The target, a bacterial rhodanese domain-containing protein: MHKEIKRKDFGERSPSIPQPVPQQDGMVIVDSTWGEIQSIQAAEGVQTVGELEVIKHIENGLPVIDGRTENFFQEATLPGAKNIPFTEAGERISELNRDQMTILFCNGPQCPQSPWAIRALLEAGYPAEKLMYYRGGMHDWLTLGFPVRVPSSVEKEG

The starting design, a 94-residue minibinder: LNPYEFMKLMVEQNNVPKEDEIILINKAIKKSPELKDDLYELDDIRDELKKVVKKYKYASEEDREDLQEEIDEYKEEALELIDELDEEDKKLHQ

The target site combined helical residues, including Leu52, Ile55 and Leu144, with loop residues such as Ile37, Ile40, Pro109 and Phe146. Charged side chains lay among them, including Glu53, Lys56, Arg135 and Asp140. All structures and outcomes here came from a model's predictions, not from experiments. Each mutant was built on and compared with the current lead, initially the starting design. Replacements always refer to the binder.

The first mutant combined Lys54Met and Tyr56Leu in helix 3. Lys54 had rested against target Leu144 and Phe146, and Tyr56 against target Leu52 and Lys56. The modelled interface deteriorated sharply. The binder took a different pose, with neither new residue in lasting contact, so greasy side chains alone did not preserve the fit.

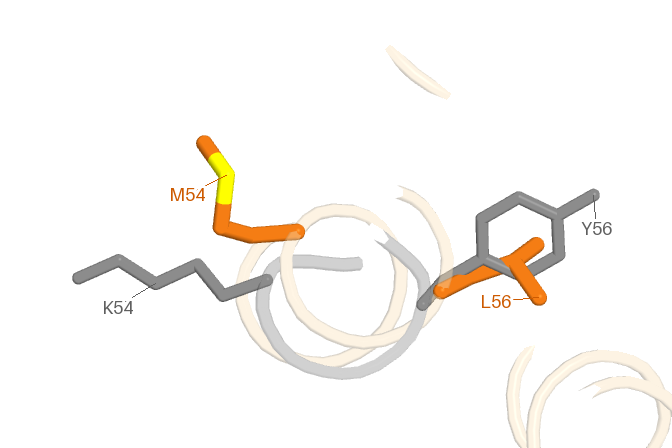
Tyr56Leu and Lys54Met, with old side chains gray and new ones orange; target residues, blue in these close-ups, are too distant to appear here. The close-ups each come from a single predicted structure, whose polar contacts are dashed; a bond that most other predictions lack is treated as absent in the text.

Lys50Glu and Tyr56Ser changed residues that touched target Leu144 and target Leu52 and Lys56, respectively. By the model, this mutant was far less likely to bind, and it could not be placed reliably. Losing the ring or bringing an acid near target Asp140 could each have contributed.

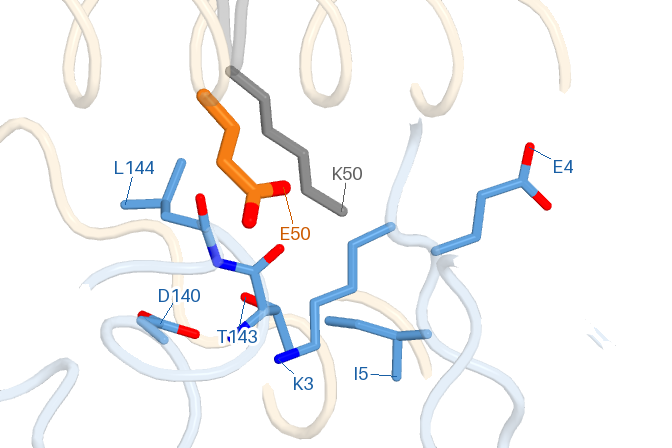
Lys50Glu on the earlier pose, near target Asp140, Thr143 and Leu144.

In helix 2, Asp20Gln and Leu24Phe replaced a residue touching target His139 and one grazing target Ile37. The pair was expected to hurt badly. No dependable pose emerged, leaving the lost charge and the added bulk as untested explanations.

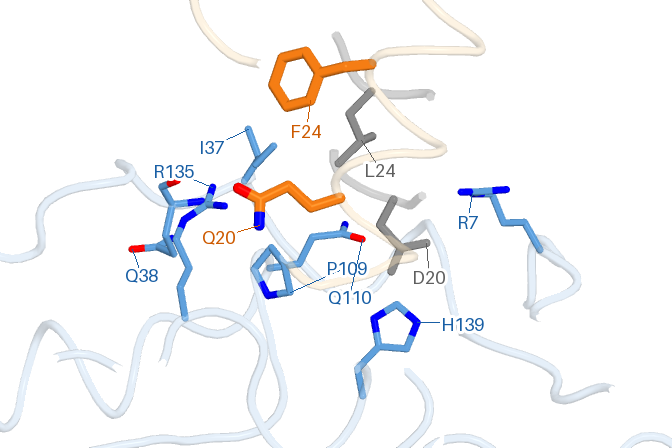
Asp20Gln and Leu24Phe on the earlier pose, near target Ile37, Arg135 and His139.

Glu19Tyr came with Gln68Asn. Glu19 had no regular partner, and Gln68 only brushed target Leu52. The prediction was essentially unchanged, and neither replacement was kept. Tyr19 reached target Val30 and Asn68 still brushed Leu52, so an extra contact need not bring a gain.

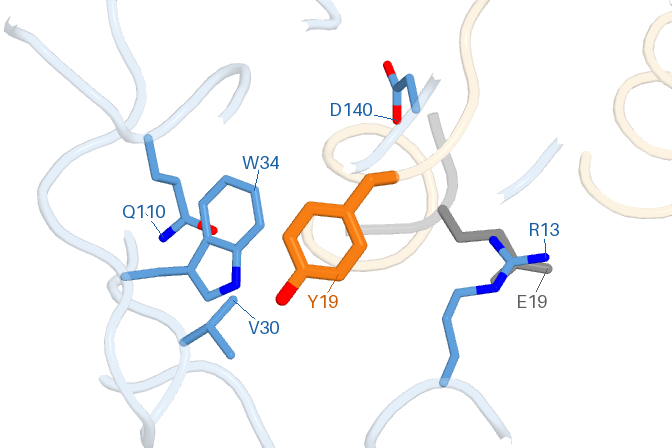
Glu19Tyr, with target Val30, Trp34 and Gln110.

Val53Glu and Glu61Met followed. Binder Val53 had nestled among target Leu52, Leu144 and Phe146, while Glu61 skimmed target Lys56. Binding became much less likely by the model, which found no convincing pose. Burying a carboxylate among nonpolar side chains is costly, making position 53 the likelier cause.

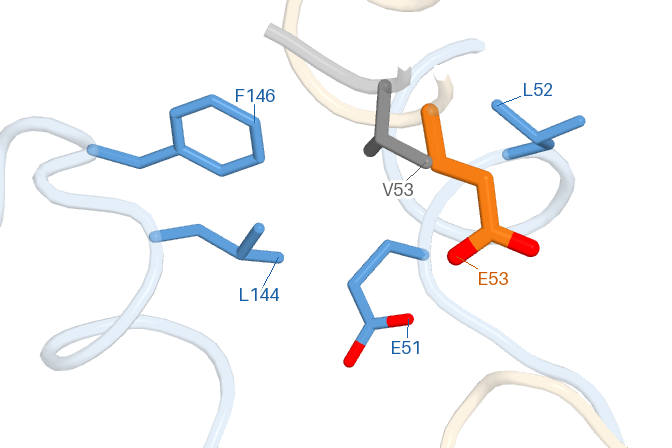
Val53Glu on the earlier pose, among target Glu51, Leu52, Leu144 and Phe146.

Glu19Tyr returned at its unengaged position alongside Lys57Leu, where the lysine lay against target Ile55, Phe146 and Pro147. The modelled interface deteriorated greatly. Leu57 kept those partners and Tyr19 met target Val30 and His139, but the pose shifted and helix 1 lost contacts. Since Tyr19 had been tolerated before, suspicion fell on Leu57, perhaps because a branched side chain fits less well than lysine's flexible stem.

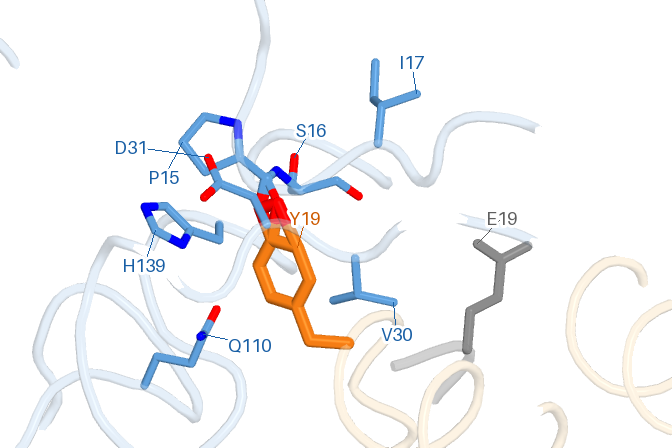
Glu19Tyr, with target Val30, Gln110 and His139.

Asp20Glu and Asp47Glu lengthened two acids, the first touching target His139 and the second without a partner. This was expected to hurt. Glu20 met target Pro109 and formed a salt bridge with target Arg135, while Glu47 stayed unengaged. These contacts did not explain the decline.

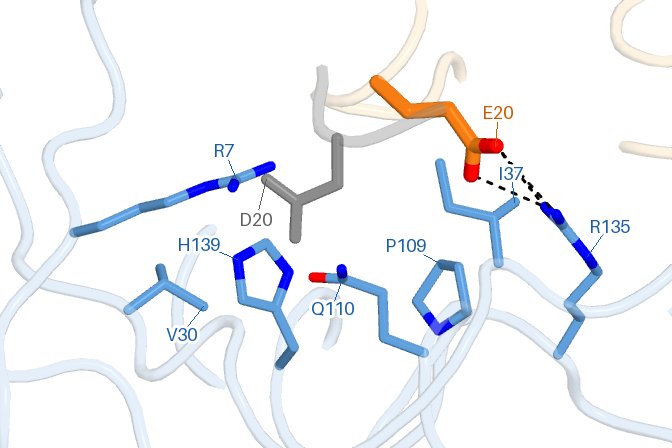
Asp20Glu, with target Pro109, Arg135 and His139.

Ile23Pro and Gln68Met altered a helix 2 residue with no steady partner and one at the fringe of target Leu52. The mutant was less likely to bind, by the model. Met68 pressed more fully against Leu52, but Pro23 made no contact and may have strained its helix, since proline cannot donate a backbone hydrogen bond.

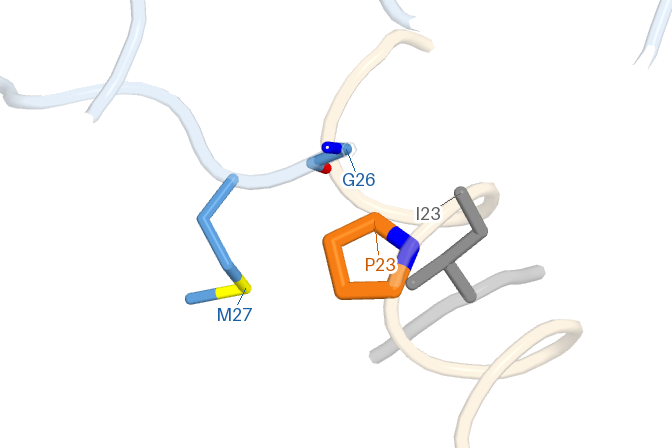
Ile23Pro, with target Gly26 and Met27.

Phe6Pro was paired with Ile71Phe. Phe6 had covered target Ile37 and Ile40, and Ile71 touched target Leu52. The modelled interface improved, and this mutant became the current lead. Pro6 only grazed Ile40, Phe71 kept Leu52, and binder Val53, Tyr56 and Lys57 gained target Glu51, Ile55 and Trp141, respectively. Helix 3 may have seated more snugly, though neither replacement could be credited alone.

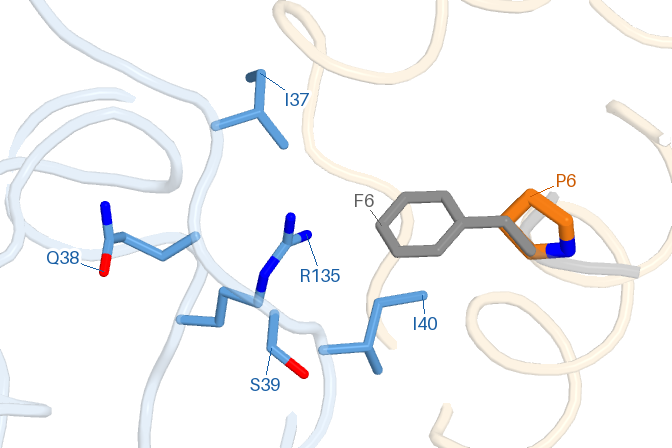
Phe6Pro, with target Ile37 and Ile40.

Asn15Phe and Tyr58Phe came next. In the current lead, loop residue Asn15 lightly touched target Val49, Gly50 and Gly136, and Tyr58 skirted target Phe146 and its neighbours. A large loss was predicted. Phe58 settled against Phe146 and Phe15 made only glancing contacts, while the pose shifted and binder Pro17 left target Pro109. The ring may have been too bulky for the loop.

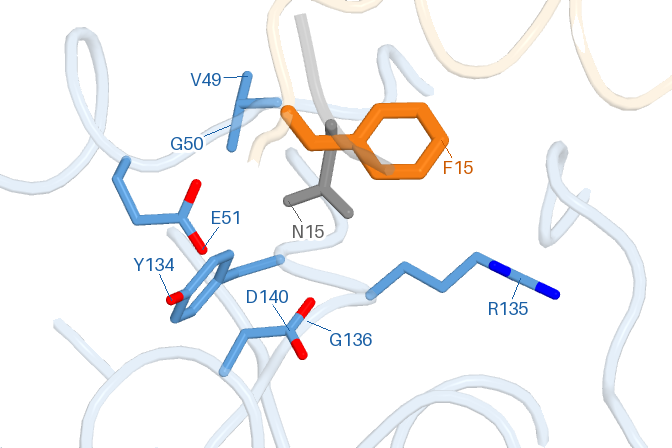
Asn15Phe, with target Val49, Gly50 and Arg135.

Asn14Arg and Tyr56Leu replaced a hydrogen-bond partner of target Glu53 and the ring lying across target Leu52, Ile55 and Lys56. The model judged binding far less likely and offered no reliable pose. Leucine may be too small to span that surface, although Arg14 could also have been responsible.

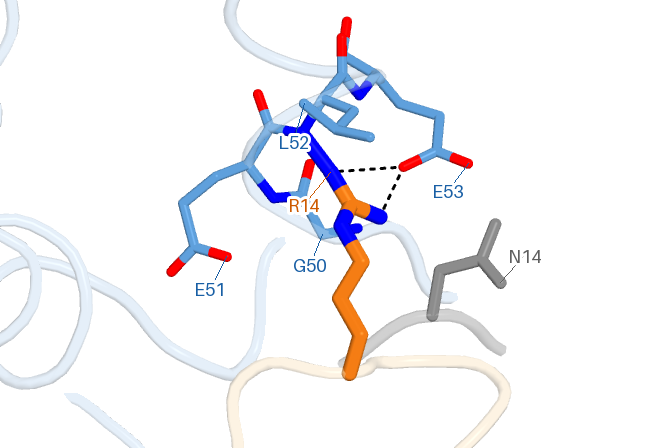
Asn14Arg, with target Gly50, Leu52 and Glu53.

Asn15Ser joined Arg46Phe, changing the light contact near target Gly50 and an arginine that formed a salt bridge with target Asp140. The pair was expected to help, and both replacements entered the current lead. Ser15 brushed target Thr48, Val49, Gly50 and Arg135, Phe46 had no steady partner, and binder Pro17 gained Arg135. A smaller residue may have let the loop settle closer, though serine's effect was not isolated.

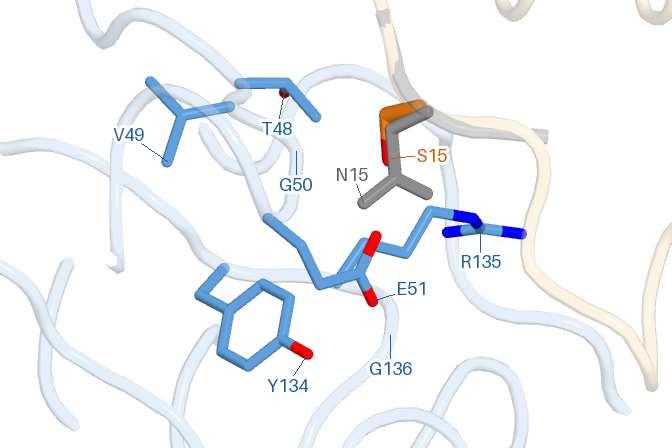
Asn15Ser, with target Thr48, Val49, Gly50 and Arg135.

Lys18His and Asp20Trp were then tested. Lys18 had a backbone hydrogen bond with target Asp140, and Asp20 now touched target Pro109 and paired with target Arg135. The modelled interface deteriorated markedly. His18 met target Asp140, Thr143 and Leu144, and Trp20 met target Ile37, Pro109 and Gln110. However, the salt bridge vanished and binder Pro17 lost its contacts, suggesting that the rings displaced the loop.

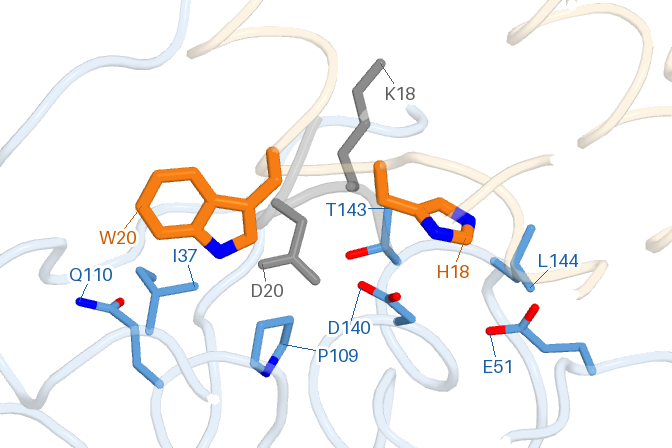
Asp20Trp and Lys18His, with target Ile37, Pro109, Asp140 and Leu144.

Asn14Gln and Ser15Glu enlarged the loop residues that bonded to target Glu53 and lay near target Gly50. They were expected to hurt considerably. Gln14 lost the hydrogen bond, and although Glu15 formed a salt bridge with target Arg135, binder Pro17 again came away. The new charge pair apparently could not make up for a poorer loop fit.

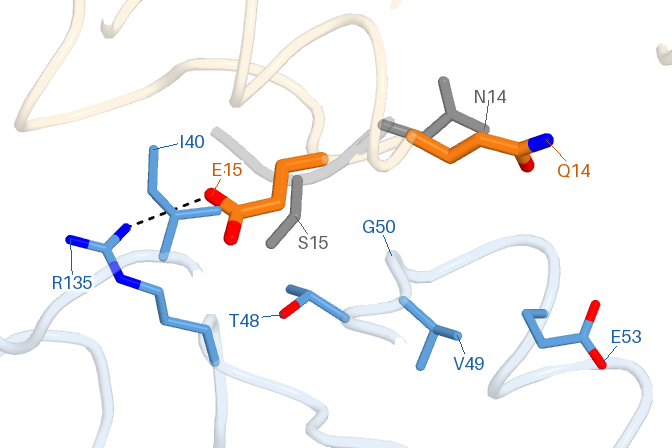
Ser15Glu and Asn14Gln, with target Thr48, Glu53 and Arg135.

Asn14Arg reappeared with Ile23Gln, at positions contacting target Glu53 and Ile37, respectively. The predicted chance of binding held about level, and the current lead stayed. Arg14 formed a salt bridge with Glu53, while Gln23 only skimmed Ile37. Tolerance of arginine here pointed to Tyr56Leu as the main problem in their earlier pairing.

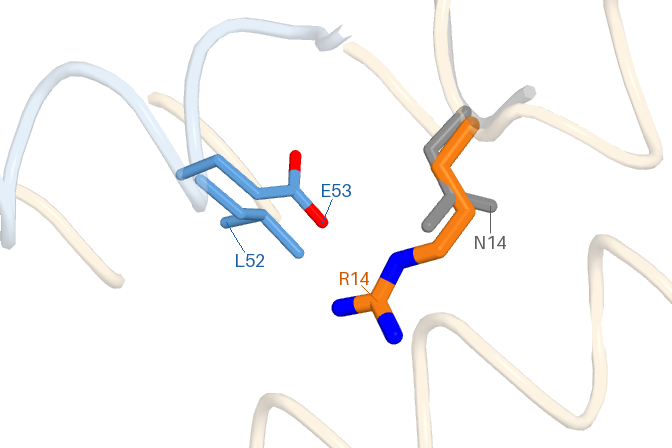
Asn14Arg, with target Leu52 and Glu53.

Asp20Phe and Tyr56Met removed the acid paired with target Arg135 and the ring over target Leu52, Ile55 and Lys56. By the model, binding was much less likely, with no trustworthy placement. Phenylalanine cannot form a salt bridge and methionine lacks a broad flat face, so either could have mattered.

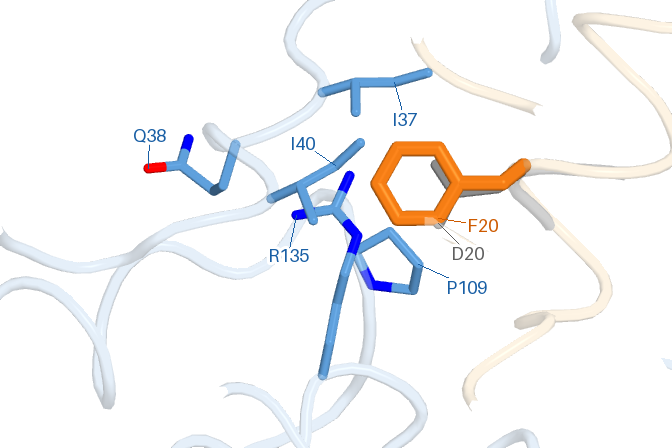
Asp20Phe on the earlier pose, near target Ile37, Pro109 and Arg135.

Ile23Glu and Tyr56His changed the contact with target Ile37 and that same ring. The modelled interface deteriorated severely. Glu23 had no lasting partner, His56 retained only target Leu52, and the shifted pose cost binder Asn14 and Pro17 contacts. A smaller, more polar ring probably covered too little, and an acid may have been unwelcome beside Ile37.

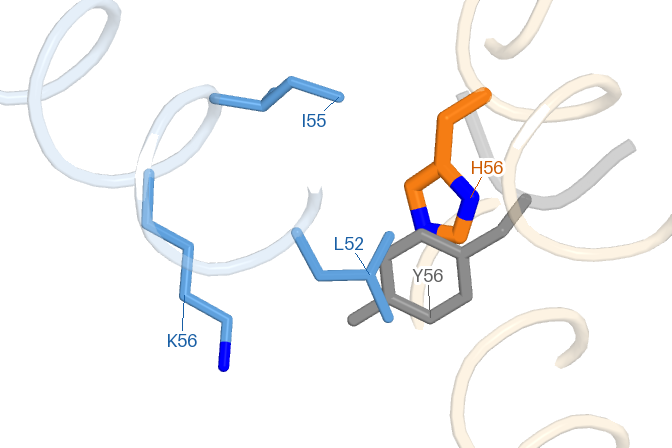
Tyr56His, with target Leu52, Ile55 and Lys56.

In helix 4, Glu61Asn and Arg64Lys altered salt bridges to target Lys56 and Glu59, respectively, each with a like charge nearby. The outlook for binding hardly moved in the model, and neither was adopted. Asn61 lost contact, Lys64 kept Glu59, and binder Gln68 hydrogen-bonded to target Lys56. Lost attraction and relieved repulsion may have roughly cancelled.

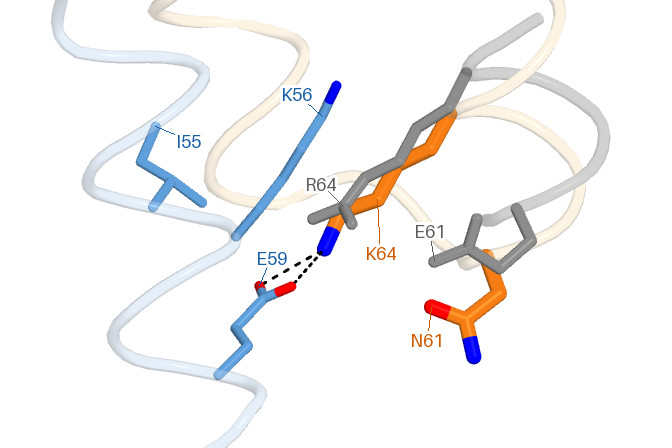
Arg64Lys and Glu61Asn, with target Ile55, Lys56 and Glu59.

The best design overall carried Phe6Pro, Asn15Ser, Arg46Phe and Ile71Phe. Its interface was confidently predicted, and by the model it was far more likely to bind than the start.

Its sequence: LNPYEPMKLMVEQNSVPKEDEIILINKAIKKSPELKDDLYELDDIFDELKKVVKKYKYASEEDREDLQEEFDEYKEEALELIDELDEEDKKLHQ

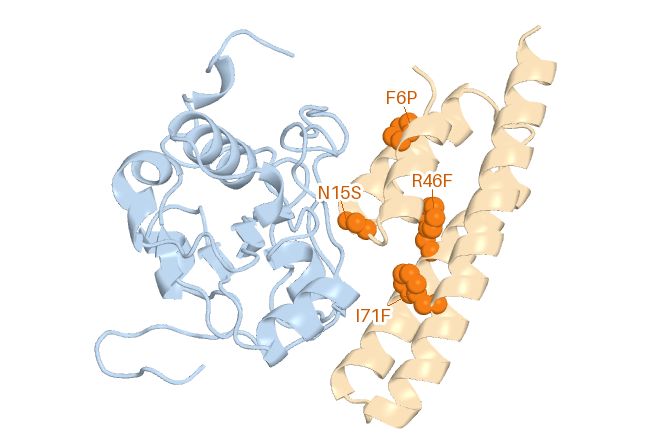
The final complex, with the target pale blue, the binder pale orange and side chains that differ from the start as orange spheres.

Because replacements came in pairs, single-position preferences remain inferences. The predictions favored covering target Leu52, Ile55, Leu144 and Phe146 with binder helix 3: a small nonpolar Val53, a broad aromatic Tyr56, and the long stems of Lys50, Lys54 and Lys57. Binder Phe71 added cover over Leu52, while Leu9 and Met10 covered target Ile40.

They also favored a close-fitting binder loop, with a hydrogen-bond donor at 14 for target Glu53, a small residue at 15, and Pro17 against target Pro109, Arg135 and Gly136. The short acid Asp20 suited target Arg135. The models argued against replacing Tyr56, burying charge at binder position 53, putting leucine at 57 or proline at 23, and adding bulk at 15 or 20, even where the change brought a new contact.